Mutating an antibody Fv against FlgN

The binder covers a largely helical, highly charged surface of the bacterial flagellar protein FlgN, along with part of its N-terminus. Every structure and binding outcome described here comes from computation, and nothing has been tested by experiment.

Target sequence: MPGYFLSFALANEVFQPSDRLVLLKRREELYRKLLELSQRQFVESETREWDWLLDLKQKCIDELMKLDELENQWNEIHRLDYSPQELETLQNLESLLGRLLESEEATENSMNLEKQFLSKEMSQLRQQVHYSQGSKNPTPGRTKKIY

Starting Fv: VH: EVQLVQSGAEVKKPGASVKVSCKASGYTFDFLDMYWVRQAPGQGLEWIGEIDPESGTTNFNEKFKSRATLTVDTSTSTAYLELSSLRSEDTAVYYCAREGPDYYWGQGTLVTVSS VL: DIQMTQSPSSLSASVGDRVTITCKASQNISKWLAWFQQKPGKAPKGLIRSASKLLSGVPSRFSGSGSGTDFTLTISSLQPEDFATYYCQQDGFYPNTFGQGTKVEIK

The predicted pose of the binder on its target:
């Protein structure tokens, strides 16, 4: 299952403020797909189907890495607070990633890099969500660059 | 045996719409994405978009996004492409294809757009 | 969009020849490249997925290699049924894109 984000990047070399929500919504779609694939892999018994599911999961991860690049480019141009829609999406992403990490643990580790990537994503999302909600932590003053 | 069987050829006038069907058999329809590709006479292949039959989620080539609609009917294991506001440049063979461990393609549907 | 450029656009070869077709992506697509064969009047037929994984029923004389931006399809000993047009497709990123095709003709 290939990703959508490239048409966005190529169509407009100068990012608009609203493009961040588009990138976040695409990330949400990819997390939902990864969860579906992880759950299918848990019950799958055919070797060729397993191999195909692994390739699909890796495609999703490769696209997520490209979304990270696009988000970094957006951040080089814009410094905007998250909109209500973006905050809602960030909370959905945190929930989905938690479910995905649980599902991946249950299926035995056949893709260590995948789990390491997902753990890093969770840490970054939690920082984004807590920072955007005006966290009262002793050191909240740093602008977070999304990775 | 996996099969994708498409609806027959269509002749349309500019400005009309066309709906091409693709009936799948031989696999679990909900589990694998269906995508659409077209080929104008003497030309290469152009990806239109895809649909996840389980969720109904679609993704489009931006070129077609405003005019193309992809749908599925899971009760009949059938996918549909609807293309509106047809132009002569839309004259092509339209294919459905299923992604998976192996690729399967429908036989193609010729859509001719002429006045 | 990721542009896929095939080389050559056409070639003439004899039965038994080793044929090499290249496909270059305008940006890194990892290993997410497929190869297809198309004969006149027919739908494309899949040959290879994920750069190098041979699909079911495809003869072992077909092989694929590459990752990143540079990919190769090789036919080790061309057979009469291999005269066709070959397309590469990147299927890792939206929108999926195809190369312009390479026509393999009898010499």
């Amino acid at each position: 299952m290939p990703g959508y984000f490239l048409s966005f990047a190529l169509a407009n070399e100068v990012f608009q403020p609203s493009d961040r929500l588009v990138l976040l919504k695409r990330r949400e779609e990819l997390y939902r797909k990864l969860l579906e694939l992880s759950q299918r892999q848990f019950v799958e018994s055919e070797t060729r189907e397993w191999d195909w599911l692994l390739d699909l999961k890796q495609k999703c991860i490769d696209e997520l890495m490209k979304l990270d690049e696009l988000e970094n480019q957006w951040n080089e141009i814009h410094r905007l607070d998250y909109s209500p829609q973006e905050l809602e999406t960030l909370q959905n992403l945190e929930s989905l990633l938690g479910r995905l990490l649980e599902s991946e643990e249950a299926t035995e580790n056949s893709m260590n890099l995948e789990k390491q990537f997902l753990s890093k994503e969770m840490s970054q999302l939690r920082q984004q969500v807590h920072y955007s909600q005006g966290s009262k932590n002793p050191t909240p003053g740093r602008t977070k660059k999304i990775y | 045996e996996v099969q994708l069987v498409q609806s027959g050829a269509e002749v349309k006038k500019p400005g009309a719409s066309v709906k091409v069907s693709c009936k799948a058999s031989g696999y679990t329809f909900d589990f694998l994405d269906m995508y659409w590709v077209r080929q104008a006479p003497g030309q290469g292949l152009e990806w239109i978009g895809e649909i996840d039959p389980e969720s109904g989620t679609t993704n489009f080539n931006e070129k077609f996004k405003s005019r193309a609609t992809l749908t599925v009917d899971t009760s009949t294991s059938t996918a549909y492409l609807e293309l509106s506001s047809l132009r002569s440049e839309d004259t092509a063979v339209y294919y459905c294809a299923r992604e998976g461990p192996d690729y399967y393609w429908g036989q193609g549907t010729l859509v001719t757009v002429s006045s | 969009d990721i542009q896929m450029t095939q080389s050559p656009s056409s070639l003439s070869a004899s039965v038994g020849d080793r044929v090499t077709i290249t496909c270059k992506a305008s940006q890194n697509i990892s290993k997410w490249l497929a190869w297809f064969q198309q004969k006149p009047g027919k739908a494309p037929k899949g040959l290879i997925r994920s750069a190098s994984k041979l699909l079911s029923g495809v003869p072992s004389r077909f092989s694929g290699s590459g990752s990143g931006t540079d990919f190769t399809l090789t036919i080790s000993s061309l057979q009469p049924e291999d005269f066709a047009t070959y397309y590469c497709q990147q299927d890792g990123f939206y929108p999926n894109t195809f190369g312009q095709g390479t026509k393999v003709e009898i010499k």

Binder residues carry H: for the heavy chain or L: for the light chain and are numbered sequentially along each. Target residues have no prefix. Each trial mutates the reference, the best design so far, and is compared with it.

1. The mutations H:F31V, L:K53F and L:N96G make predicted binding weaker. In CDR-H1, H:F31 lies against R40 and hydrogen bonds to it through the backbone, whereas valine only grazes it. In CDR-L2, phenylalanine gives up the salt bridges from L:K53 to D51 and D55. Position L:96 in CDR-L3 has no lasting contact either way. Lost charge pairing is a plausible cause, though no mutation is isolated. The starting design remains the reference.

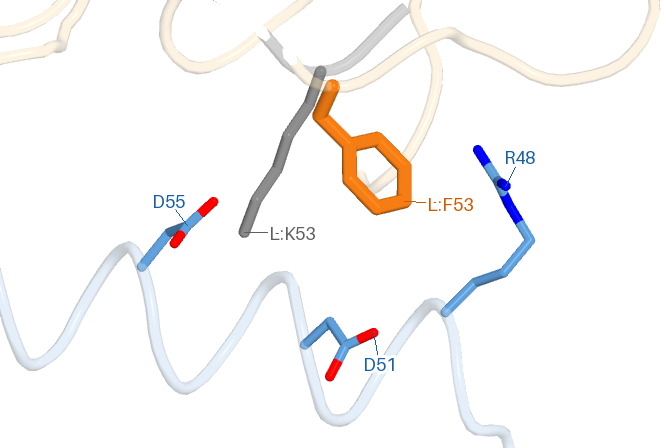
L:K53F near R48, D51 and D55, with the old side chain gray, the new one orange and target residues blue. Only one of the repeated predictions is pictured each time, with dashes for its possible hydrogen bonds; the discussion ignores those that don't recur across predictions.

2. L:F93D, in CDR-L3, leaves computed binding about the same. The phenylalanine rests against F5, D62, E63 and K66, while the aspartate merely brushes P2 and G3. The Fv repositions and gains heavy-chain contacts with M1 and E49, which may offset the loss. The mutation is not kept.

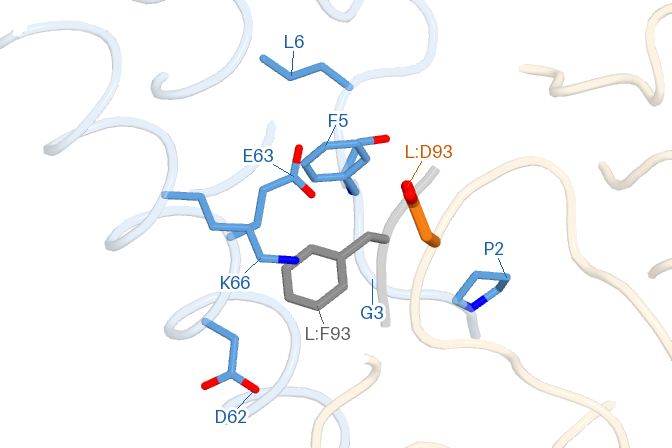
L:F93D with P2, G3, F5, D62, E63 and K66.

3. With L:K53H and L:D91I, the Fv is less likely to bind, by the model. Histidine, mostly uncharged at neutral pH, does not reproduce the lysine's salt bridges to D51 and D55. In CDR-L3, isoleucine replaces a salt bridge and backbone hydrogen bond to K59 with simple packing. The Fv also moves, and framework residue L:R49 loses its pairing with D51. Either mutation could be responsible, and both are discarded.

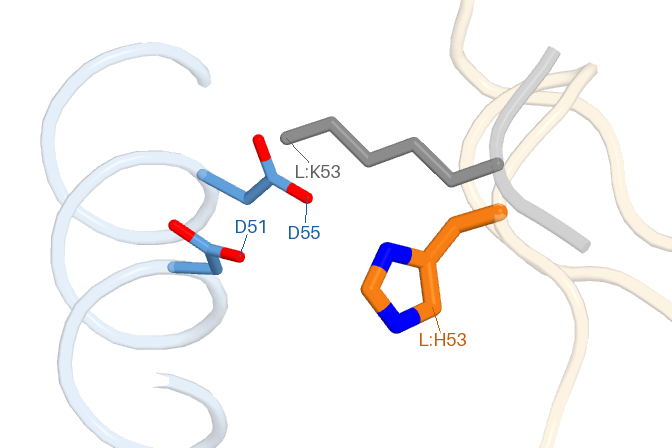
L:K53H beside D51 and D55.

4. H:L32Y, in CDR-H1, raises predicted affinity. Leucine makes only glancing contact with R40 and W52. Tyrosine lies against E49 and hydrogen bonds to it, so its longer reach and hydroxyl probably suit this polar site. Nearby, H:P101 gains packing against R48, although some light-chain contacts with D62 and E63 fade. This design becomes the reference.

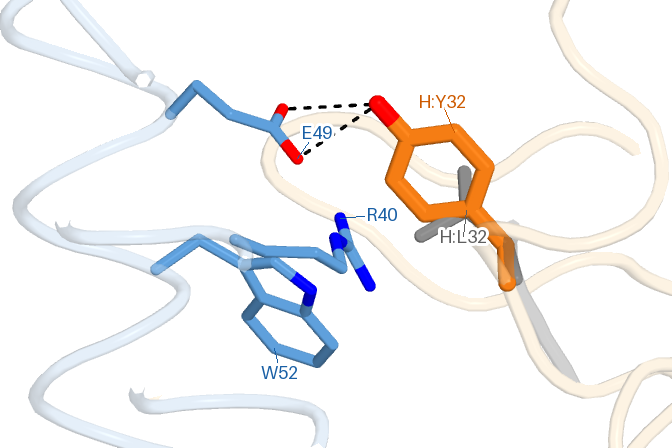
H:L32Y among R40, E49 and W52.

5. H:F31D makes no appreciable difference to predicted binding. Aspartate preserves both the packing against R40 and the backbone hydrogen bond, but forms no salt bridge despite its opposite charge. The contact appears not to need an aromatic ring. The reference is unchanged.

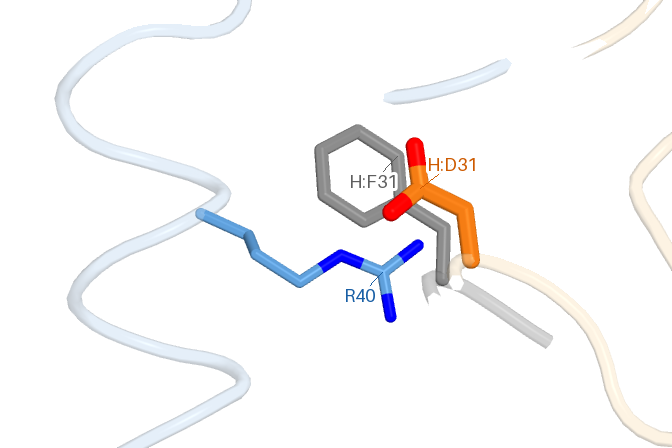
H:F31D next to R40.

6. Computed binding goes up with H:E54N, H:T57V and H:E99D. In CDR-H2, asparagine stays against E36 while removing a negative charge that probably repelled it. Valine in the same loop contacts E29, which threonine did not steadily reach. In CDR-H3, the shorter aspartate gives up packing against W52 and only skims W52 and L56. The Fv also settles differently, so credit cannot be assigned to one mutation. All three are carried forward.

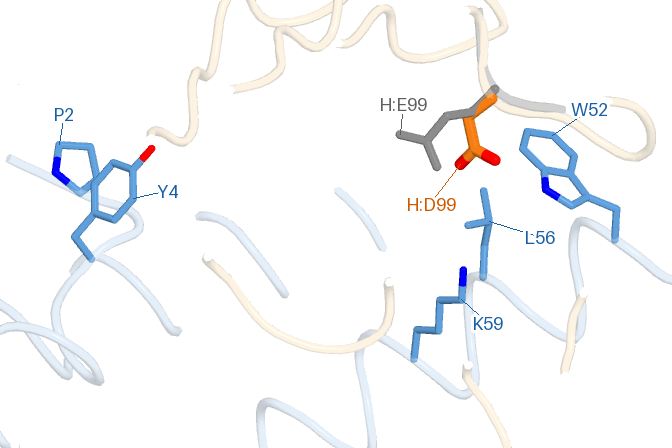
H:E99D with W52, L56 and K59 among the surrounding target residues.

7. After H:F31I, H:G100H and L:F93I, predicted binding is far weaker. H:I31 maintains the R40 contacts, while L:I93 loses the packing against D62. In CDR-H3, H:G100 had made a backbone hydrogen bond to W52. Histidine instead presses against E49, W52 and L56 and hydrogen bonds to E49, and H:Y32 loses its packing against E49 and W52. A side chain in place of glycine may crowd out the tyrosine, though the mutations are not separated. None is kept.

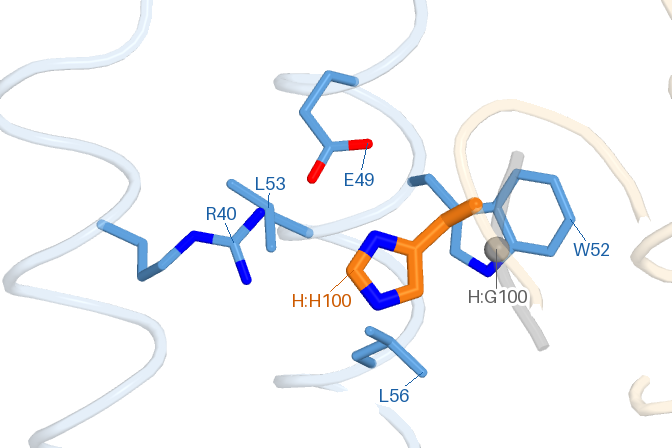
H:G100H with R40, E49, W52, L53 and L56.

8. H:F31R and L:F93D together make the Fv more likely to bind, by the model. Arginine retains the packing and backbone hydrogen bond to R40, despite bringing two positive charges close. L:D93 trades packing against D62 for a salt bridge to K66, and L:G92 adds a backbone hydrogen bond to that lysine. The aspartate made no such bridge in trial 2, so its effect may depend on the surrounding design. The K66 contacts offer a plausible explanation, but H:R31 may contribute. The pair enters the reference.

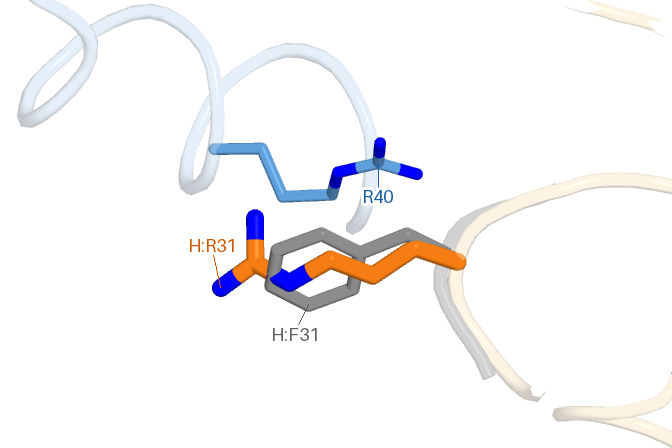
H:F31R alongside R40.

9. Predicted affinity is lower with the CDR-H2 mutations H:D52I and H:T58N. Isoleucine removes a negative charge near E36 but also the salt bridge to K33, and H:D33 loses its own bridge to that lysine. H:N58 gives up faint contacts with M1 and P2, and H:V57 leaves E29. Leaving K33 without these partners may cost more than relieving the repulsion gains. The reference stands.

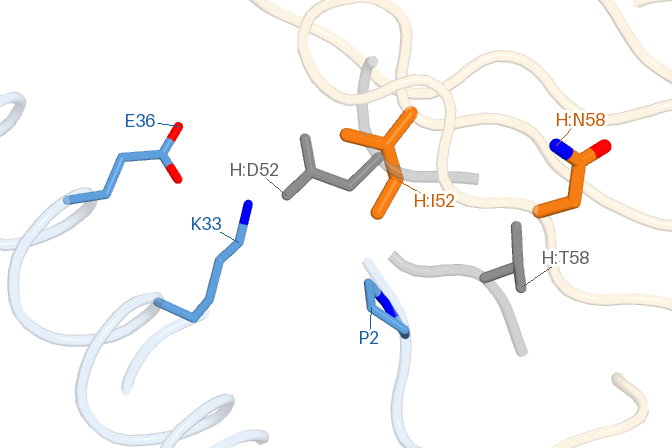
H:D52I and H:T58N near P2, K33 and E36.

10. H:G100F and L:D93E send computed binding sharply down. Glutamate preserves the salt bridge to K66. Phenylalanine replaces the glycine's backbone hydrogen bond to W52 with packing against D55, L56 and K59. Meanwhile H:Y32 loses its hold on E49, and H:P101 its backbone hydrogen bond to R48. The resemblance to trial 7 suggests that bulk at H:100 disrupts its neighbors, even while making contacts of its own. Both mutations are dropped.

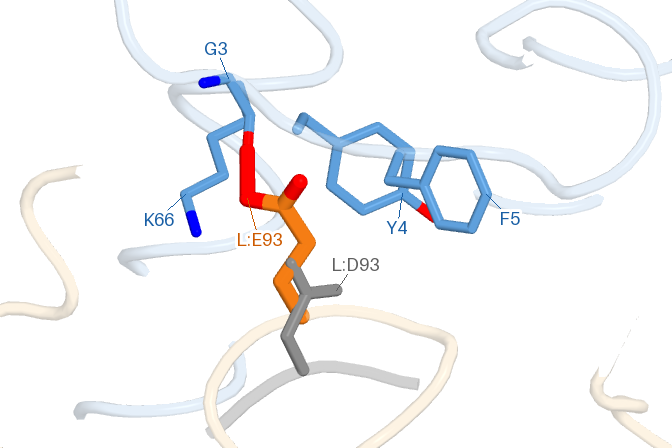
L:D93E with G3, Y4, F5 and K66.

11. With H:R31Y and L:Y94L, predicted affinity is essentially unchanged. Tyrosine holds R40 as arginine did, so removing the positive charge brings no evident benefit. In CDR-L3, both the old and new residues at L:94 touch the target only lightly, around R26, leaving little to lose. Neither mutation is adopted.

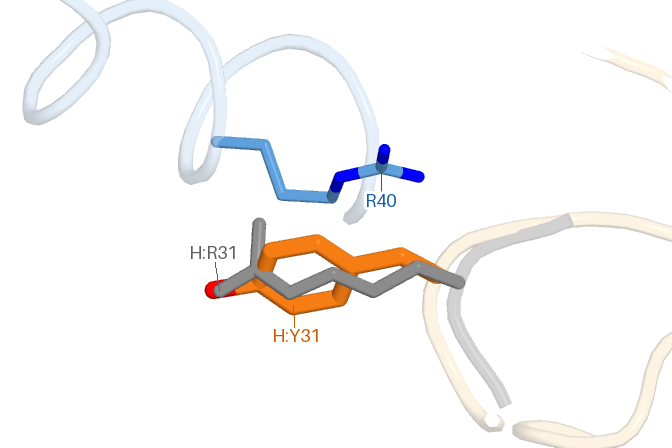
H:R31Y beside R40.

12. L:S30R, in CDR-L1, leaves the Fv about as likely to bind, by the model. Serine has no persistent contact in this reference, whereas arginine lies against D62 and forms a salt bridge with it. The contacts do not explain why this brings no gain. Serine is retained.

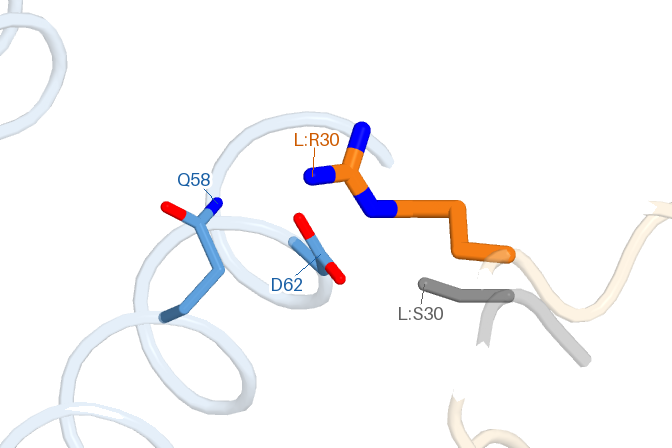
L:S30R near Q58 and D62.

13. H:N54A, H:V57Y and L:D91N lower predicted affinity. Alanine cannot supply the hydrogen bond that H:N54 makes to E36 in this reference. Tyrosine keeps contact with E29 and extends to P2, while L:N91 exchanges the K59 salt bridge for hydrogen bonds. A lost polar interaction or the added bulk could account for the decline. The reference is kept.

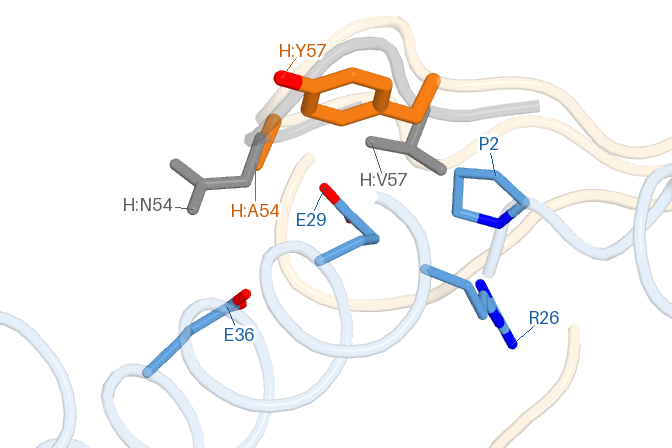
H:V57Y and H:N54A with P2, R26, E29 and E36.

14. Computed binding holds roughly level with H:R31D, H:D33Y and H:Y103T. H:D31 maintains the R40 contacts, though its charge sits near E36. In CDR-H1, H:Y33 packs along K33 instead of forming a salt bridge, and H:103 in CDR-H3 stays clear of the target. Unlike in trial 9, H:D52 remains to pair with K33, which may explain the tolerance. These mutations are not carried forward.

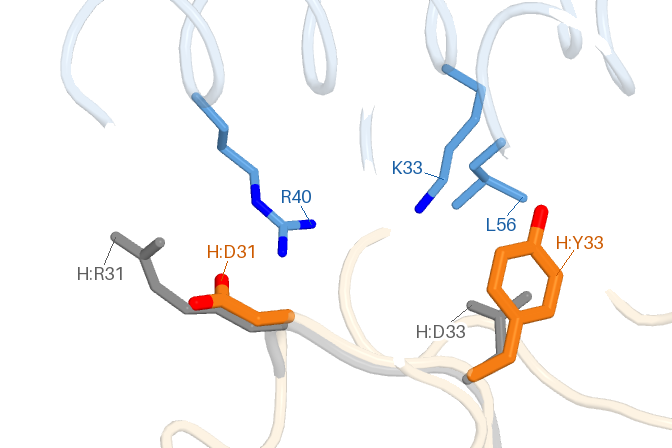
H:R31D and H:D33Y with K33, R40 and L56.

15. Predicted binding is weaker with H:P101E and L:D91E. The CDR-H3 proline nestles against R48, E49 and W52. Glutamate keeps the R48 contacts, including the backbone hydrogen bond, but loses the other packing and puts negative charge near E49. L:E91 still pairs with K59, although L:D93 loses its bridge to K66. Either disturbance could matter, and both mutations are set aside.

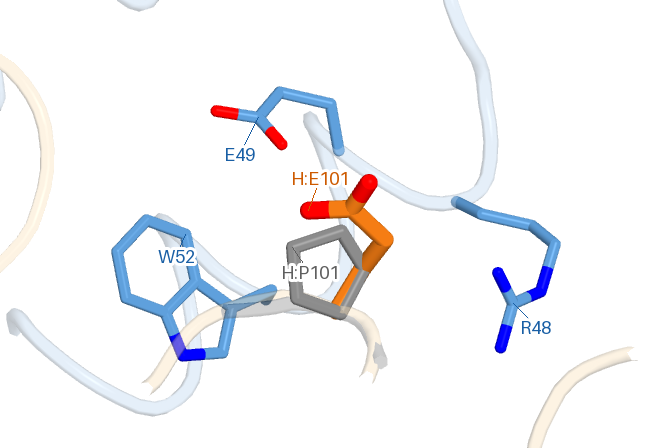
H:P101E among R48, E49 and W52.

16. L:S56K, in CDR-L2, has little effect on predicted affinity. Serine hydrogen bonds to R48, whereas lysine scarcely reaches it. That bond seems dispensable, perhaps because H:P101 and H:D102 also engage R48. The reference keeps its serine.

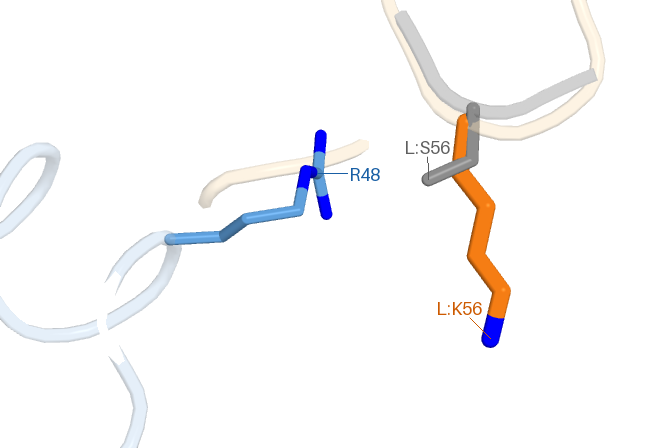
L:S56K next to R48.

17. L:D91N and L:D93N leave predicted binding much as it was. The salt bridges to K59 and K66 give way to hydrogen bonds, and L:G92 loses its backbone bond to K66. Neutral polar partners thus seem adequate for these lysines. This also suggests that the decline in trial 13 owes more to its heavy-chain mutations than to L:D91N. The reference is unchanged.

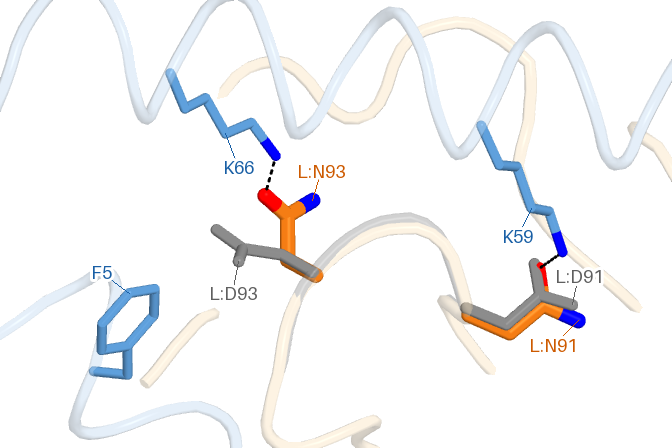
L:D93N and L:D91N with F5, K59 and K66.

The best design is the one from trial 8, carrying H:F31R, H:L32Y, H:E54N, H:T57V, H:E99D and L:F93D. Its predicted binding is far stronger than that of the starting Fv, and its interface is modelled with confidence.

Final Fv: VH: EVQLVQSGAEVKKPGASVKVSCKASGYTFDRYDMYWVRQAPGQGLEWIGEIDPNSGVTNFNEKFKSRATLTVDTSTSTAYLELSSLRSEDTAVYYCARDGPDYYWGQGTLVTVSS VL: DIQMTQSPSSLSASVGDRVTITCKASQNISKWLAWFQQKPGKAPKGLIRSASKLLSGVPSRFSGSGSGTDFTLTISSLQPEDFATYYCQQDGDYPNTFGQGTKVEIK

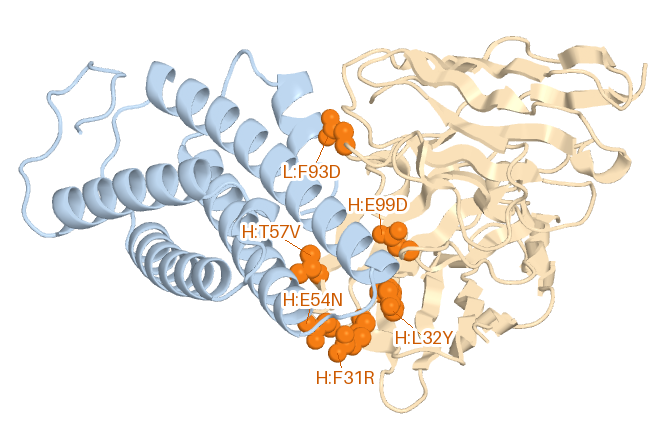
The whole final complex, with FlgN pale blue, the Fv pale orange and side chains that differ from the start shown as orange spheres.

The predictions favor a close fit around R48, E49 and W52. Tyrosine at H:32, the only gain traced to a single mutation, supplies packing and a hydrogen bond there, supported by glycine at H:100, proline at H:101 and aspartate at H:102. Around this center they favor complementary polar groups: positive L:K31, L:R49 and L:K53 facing the acidic D51 and D55 patch, aspartate at H:52 for K33, neutral asparagine at H:54 for E36, and aspartate or asparagine at L:91 and L:93 for K59 and K66. Valine at H:57 contacts E29, and L:W32 lies along the helix from D55 to D62. Position H:31 accepts varied side chains that preserve its packing and backbone bond to R40.

The predictions disfavor bulk at H:100, negative charge at H:101, and loss of the charges at L:53 or H:52, though each was tested only alongside other mutations. An added contact, even a salt bridge, does not by itself strengthen predicted binding to this surface.